# Changing a minibinder against the FAD assembly factor SdhE

The binder covers a largely helical surface of SdhE from Rhodospirillales. A helix near the target's N-terminus offers hydrophobic side chains among lysines and arginines, and runs into a short loop. Beside it lie an acidic stretch of another helix and the loop that follows. The binder is a helical protein of 91 residues.

Target sequence: MAESLDIRRKRLKLLSHQRGMLETSLLLRAFAERFLPDLNADGLDRYEAVVDALDNDLMDWIVGKTPPPAHIDPGIIEIIKNIRNET

Starting binder: QSKLEIAEEVFSEIFEAKEAQDEEERQKIRKGVIDMLFAALPASEEEREKMIRSLLDESGIDEEKQEELFDKLLRLLQELLEELEEEEENQ

This is the structural model for those sequences.
């Protein structure tokens, strides 16, 4: 059976919580709570690419040390930066 | 014990048994476990048990701890199934 959008959102939400670094876990949890329900299939593809990134790479993008590579949606990184600035 | 706490316990036991210290290897293990859990949701109860058993057999975790984790992972899958069934009823 193909993975429904609801199942995919649940899987990505659990993956967002299960990081080795506390800061990336908190940021991805917050993103998932606010935005996963509204992402369509293309948005979920883009988010899964971010979830698949290593914690150190993700933090480098978020703090602005390096730009995200072409396969990472910079819009998602900007939203995560904004979440970080709120907390 | 919450879903998140069960998952963290399973990851920690696998990391220790495999001596996985590299974060890239650890993240692959986390993803593999979670992907297995979601792949098991549409399976029969018998196949779910086989999938959990196979994961634990490959982990290197000692047999006594495997039995404890087996029960927790089966409970976790049952919780996920109940959540999905509730969401379908409410649509």

All structures and binding effects described here are computed, and none has been measured. Each mutant is built on, and compared with, the best design so far, called the parent sequence. Changes are always made in the binder.

## 1. Lys31 to Tyr and Glu87 to Asp

Lys31, in the binder's second helix, forms salt bridges with target Glu48 and Asp52, rests on target Leu15 and sits near the like charge of target Arg11. Glu87, in the fourth helix, pairs with target Lys10.

Computed binding goes down sharply. Tyr31 keeps the Leu15 contact and hydrogen-bonds to the target backbone at Val51 and Asp52, but cannot form salt bridges. Asp87 still pairs with Lys10, though near the negative target Asp6. Either the lost pairing or the new repulsion could be responsible.

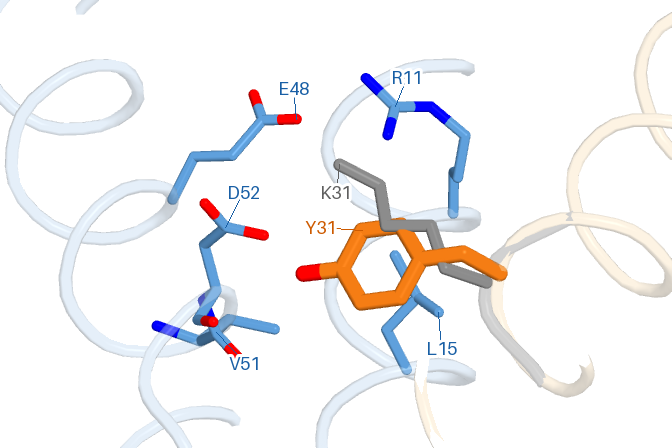
Lys31 to Tyr among target Arg11, Leu15, Glu48, Val51 and Asp52, with the old side chain gray, the new one orange and target residues blue. Dashes in these pictures mark polar contacts in a single prediction; the text follows the consensus of the predictions, so the two can differ.

## 2. Phe11 to Ser and Ile34 to Phe

Phe11, in the first helix, leans on target Gln18. Ile34, in the second, nestles against target Leu14, Leu15 and Gln18.

This mutant ranks far lower, and the prediction cannot place it reliably on the target. Serine removes a broad hydrophobic face, while phenylalanine may overfill the isoleucine's space; their effects cannot be separated.

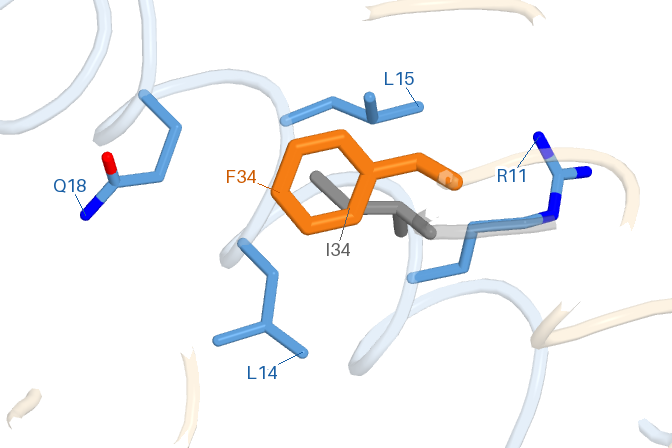
Ile34 to Phe, with target Arg11, Leu14, Leu15 and Gln18.

## 3. Glu8 to Phe and Glu24 to Asp

Glu8, in the first helix, only grazes target Gln18. Glu24, in the second, lies against target Leu54.

The pair comes out behind in the prediction. Phe8 still just brushes Gln18, Asp24 stays on Leu54, and binder Lys31 adds contact with target Asp52. These contacts do not explain the decline.

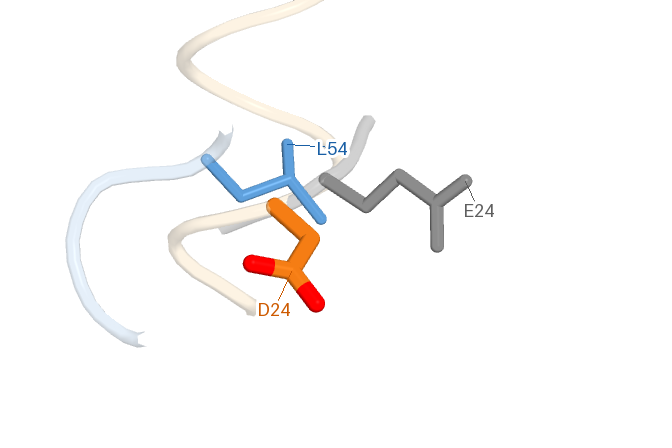
Glu24 to Asp beside target Leu54.

## 4. Phe38 to Asn

Phe38, in the second helix, lies against target Lys10 and Arg11.

Alone, this change is predicted to be strongly deleterious, leaving no dependable model of the complex. Lysine and arginine have long hydrocarbon stems beneath their charged tips, and a small polar amide probably cannot cover them as an aromatic ring does.

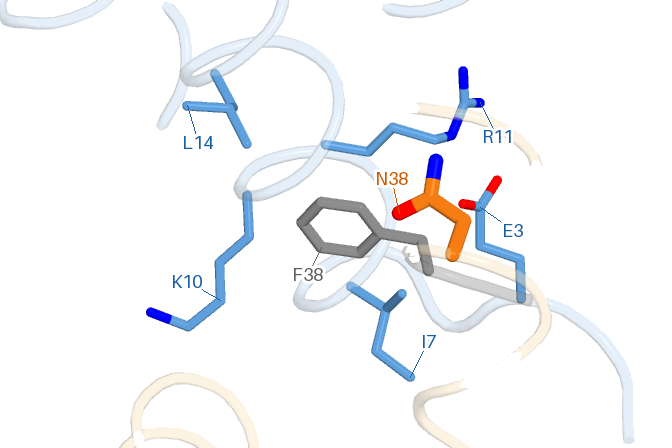
Phe38 to Asn, laid onto the earlier design's pose, with target Glu3, Ile7, Lys10, Arg11 and Leu14.

## 5. Leu4 to Tyr

Leu4, near the start of the first helix, touches target His17.

Computed binding goes up, and Tyr4 is carried into the parent sequence. The ring reaches target Leu14 as well as His17. Elsewhere, binder Gln27 gains a hydrogen bond to the backbone of target Gln18, while binder Gln91 loses its bond to target Asp6. The gain may come from the broader side chain, a small resettling of the binder, or both.

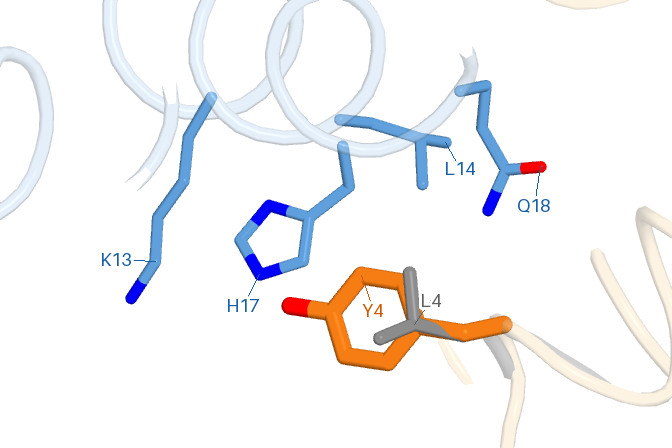
Leu4 to Tyr, with target Lys13, Leu14, His17 and Gln18.

## 6. Phe38 to Trp

In the current parent sequence, Phe38 contacts target Ile7 along with Lys10 and Arg11.

The mutant falls far behind in the prediction. Trp38 keeps those neighbours, adds target Leu14 and hydrogen-bonds to the Ile7 backbone. However, binder Asp35 loses its salt bridge to target Arg11, binder Lys31 leaves target Leu15, and binder Gln27 loses its backbone bond. The larger ring seems to make room by disturbing the rest of the helix's fit. With the asparagine result, this suggests a site sized for phenylalanine.

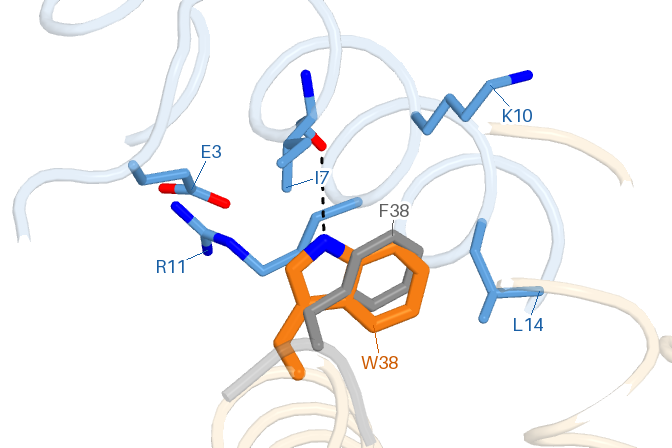
Phe38 to Trp, with target Glu3, Ile7, Lys10, Arg11 and Leu14.

## 7. Asp35 to Glu and Phe38 to Trp

Asp35, in the second helix, pairs with target Arg11, one turn from where Phe38 meets target Ile7, Lys10 and Arg11.

Computed binding drops steeply. Trp38 makes the same contacts as before, with the same losses at binder Gln27 and Lys31, and Glu35 finds no lasting partner. A longer acid does not rescue the tryptophan, though its effect beside phenylalanine remains unknown.

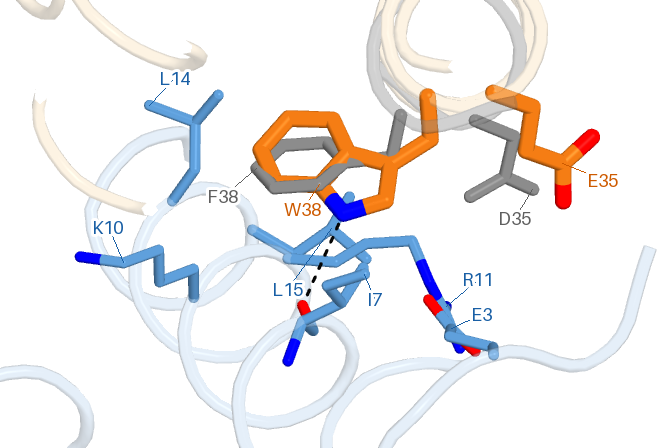
Phe38 to Trp and Asp35 to Glu, with target Glu3, Ile7, Lys10, Arg11, Leu14 and Leu15.

## 8. Phe11 to Pro and Leu41 to Asp

Phe11 rests on target Gln18, while Leu41, late in the second helix, lightly brushes target Ile7.

Together the changes are predicted to be highly deleterious, and the binder's position becomes uncertain. Proline interrupts a helix's backbone hydrogen bonding, and aspartate puts a charge where a hydrophobic group was. Either could upset the fold as well as the interface.

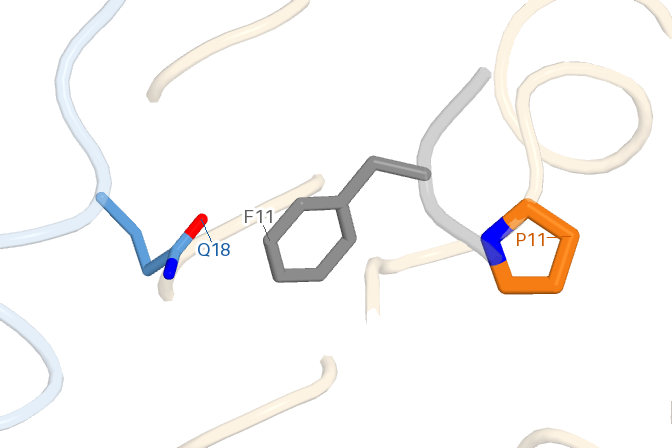
Phe11 to Pro, laid onto the earlier design's pose, with target Gln18.

## 9. Glu87 to Tyr

Glu87 forms a salt bridge with target Lys10, which also pairs with binder Glu83.

The mutant ranks lower. Tyr87 lies against target Asp6, and the bridge from this position is gone. Since nothing else was changed, this is good evidence that an acid facing Lys10 is worth more here than a ring's extra surface.

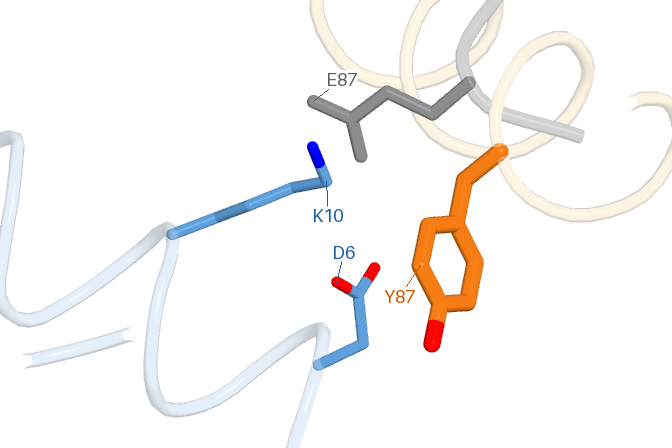
Glu87 to Tyr, with target Asp6 and Lys10.

## 10. Glu23 to Phe and Glu87 to Gln

Glu23, early in the second helix, sits near the like charge of target Asp55. Glu87 pairs with target Lys10.

In the prediction, this mutant comes out far behind. Phe23 makes only glancing contact with target Asn56, as does Gln87 with Lys10. A hydrogen bond to target Gln18 is lost from binder Gln27, and another appears from the Tyr4 backbone. Neutralizing position 87 probably hurts, but Phe23 may share the cost.

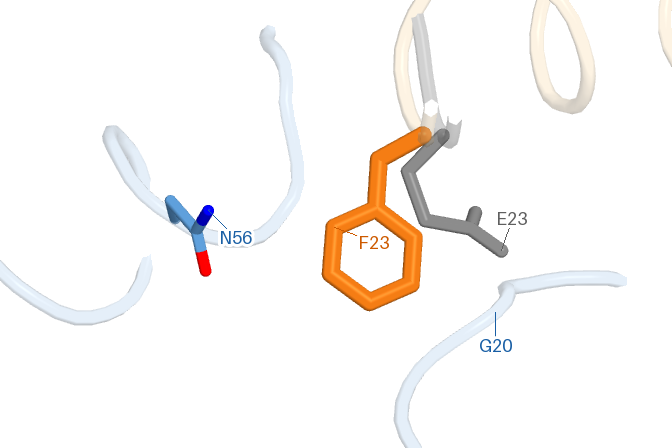
Glu23 to Phe, with target Gly20 and Asn56.

## 11. Gln27 to His and Lys65 to Asp

Gln27, in the second helix, hydrogen-bonds to the backbone of target Gln18. Lys65, in the fourth, has no persistent contact with the target.

The pair is predicted to be beneficial, and both changes join Tyr4 in the parent sequence. His27 hydrogen-bonds to the target backbone at Val51 and Asp52 and lies against Asp52 and Leu54. Binder Arg30 now bonds to the Gln18 backbone, and binder Ala7 touches Gln18. Histidine's polar ring suits a spot offering both backbone groups and a leucine. Asp65 stays off the interface, so His27 is the likelier cause, though neither change was tested alone.

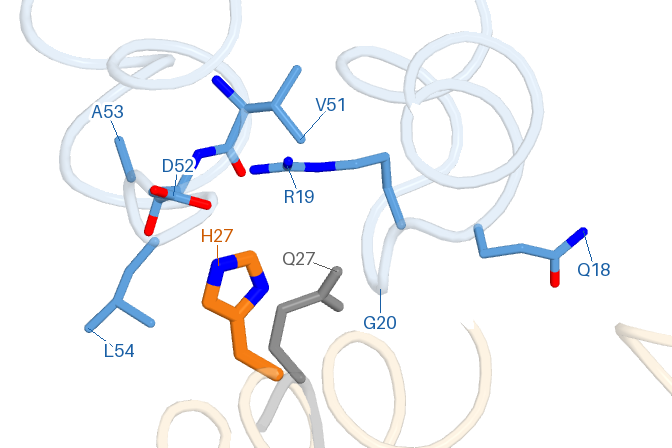
Gln27 to His, with target Gln18, Arg19, Gly20, Val51, Asp52, Ala53 and Leu54.

## 12. Glu23 to Arg

Glu23 still lies close to the negative charge of target Asp55.

Computed binding goes down by a wide margin. Arg23 hydrogen-bonds to target Asn56 instead of pairing with Asp55. Binder Lys31 loses its bridge to target Glu48, and the new Ala7 and Arg30 interactions with target Gln18 disappear. Like phenylalanine, arginine is bulkier than glutamate and may shift this end of the helix. Reversing an apparently repulsive charge need not help.

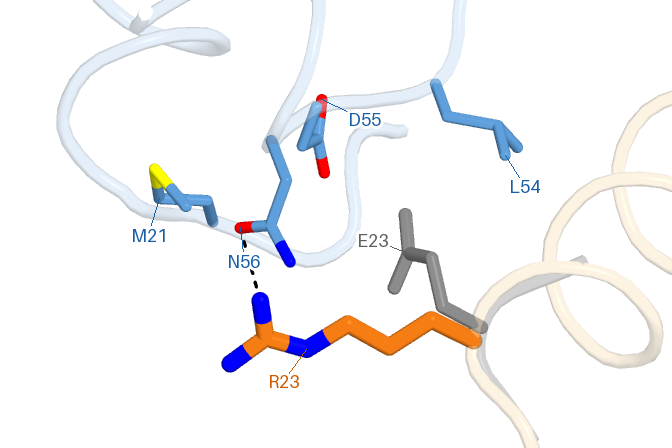
Glu23 to Arg, with target Met21, Leu54, Asp55 and Asn56.

## 13. Glu8 to Asp

Glu8 sits at the rim, only skimming target Gln18 and Arg29.

The change is predicted to be neutral and is not kept. Asp8 gains a hydrogen bond to Gln18 while binder Arg30 loses its bond to that residue's backbone, so the effects may cancel.

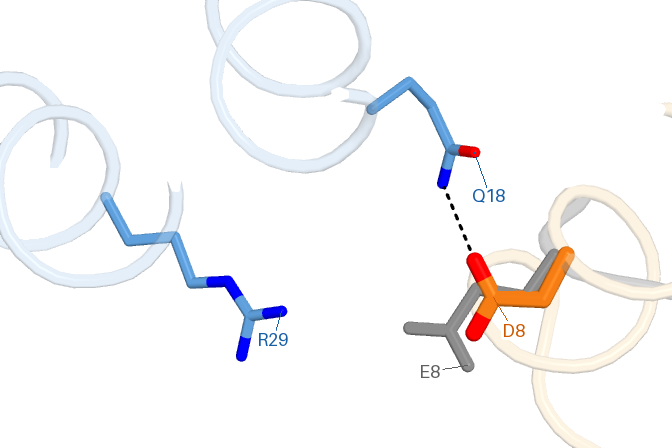
Glu8 to Asp, with target Gln18 and Arg29.

## 14. Tyr4 to Val

Tyr4 spans target Leu14 and His17.

This mutant ranks about level with the parent sequence, which keeps its tyrosine. Val4 retains His17 and hydrogen-bonds through its backbone to target Gln18, while the Leu14 contact and binder Arg30's backbone bond are lost. The ring is thus dispensable in this background, and reaching Leu14 may not be the whole reason it outdid leucine.

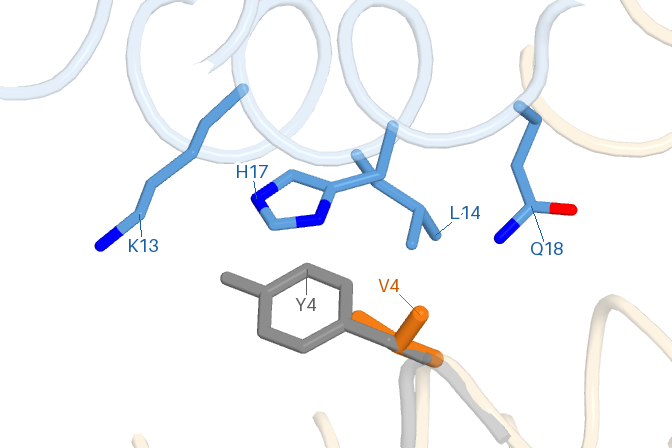
Tyr4 to Val, with target Lys13, Leu14, His17 and Gln18.

## 15. Glu24 to Val and His27 to Leu

Both old side chains touch target Leu54, and His27 also engages target Asp52 and the backbone at Val51 and Asp52.

The mutant ranks much lower. Val24 stays on Leu54, but Leu27 only skims target Asp52, Ala53 and Leu54. Binder Glu23 moves against target Leu54 and Asp55, and binder Ala7 leaves target Gln18. Leucine's side chain cannot hydrogen-bond, a plausible cause, although Val24 may contribute.

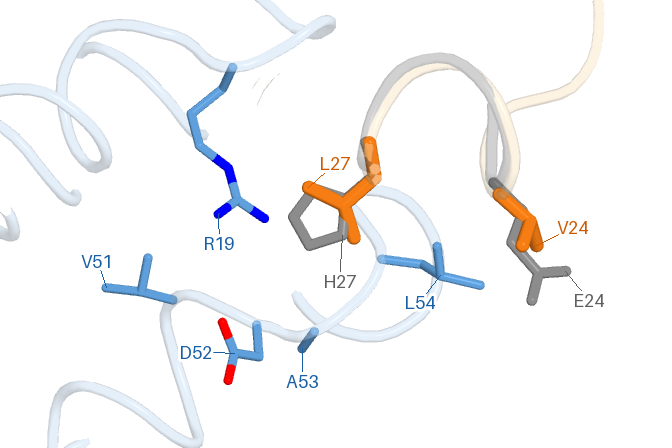
His27 to Leu and Glu24 to Val, with target Arg19, Val51, Asp52, Ala53 and Leu54.

## 16. Arg30 to Leu and Glu87 to Arg

Arg30, in the second helix, lies along target Gln18 and bonds to its backbone. Glu87 pairs with target Lys10.

The prediction puts this mutant far behind. Leu30 touches Gln18 without the hydrogen bond, and Arg87 has no steady partner, as might be expected opposite a lysine. Binder Glu24 leaves target Leu54 as Glu23 moves in, and binder Ile34 loses target Gln18. Each change removes a polar interaction, and their shares are unknown.

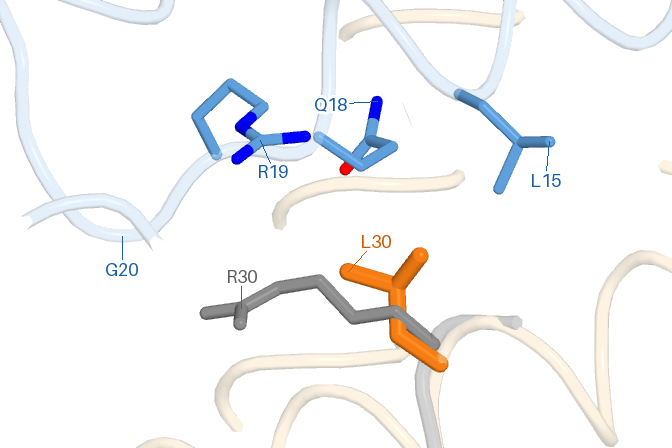
Arg30 to Leu, with target Leu15, Gln18, Arg19 and Gly20.

## What this target wants from a binder

The best design is mutant 11, carrying Leu4 to Tyr, Gln27 to His and Lys65 to Asp. It ranks far higher than the starting binder in computed binding, and its interface is predicted with confidence.

Final binder: QSKYEIAEEVFSEIFEAKEAQDEEERHKIRKGVIDMLFAALPASEEEREKMIRSLLDESGIDEEDQEELFDKLLRLLQELLEELEEEEENQ

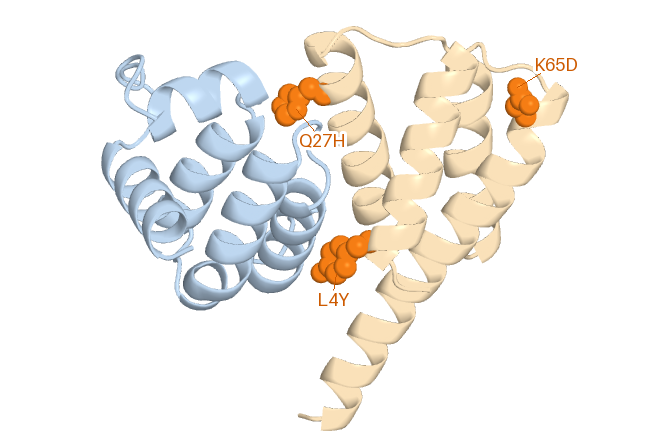
The whole final complex, with the target pale blue, the binder pale orange and side chains that differ from the start as orange spheres.

The predictions favor a closely fitted hydrophobic centre. Binder Phe38 and Leu84 cover target Ile7 and Lys10, Ile34 meets target Leu14 and Leu15, and Phe11 rests on target Gln18. The evidence is clearest at position 38, where both a small polar residue and a larger ring fare badly. At position 4, facing target His17, tyrosine is preferred to leucine, and valine does about as well as tyrosine in the later background.

Around that centre, they favor matched charges: binder Glu83 and Glu87 for target Lys10, Asp35 for target Arg11, and Lys31 for target Glu48 and Asp52. They also favor side chains that can hydrogen-bond to the target backbone, His27 at Val51 and Asp52 and Arg30 at Gln18. Of these positions, only 87 was changed alone.

The predictions argue against resizing Phe38, removing the charge at 87, placing arginine or perhaps other bulky residues at 23, and putting proline within the first helix. A new contact is best judged together with the contacts it displaces.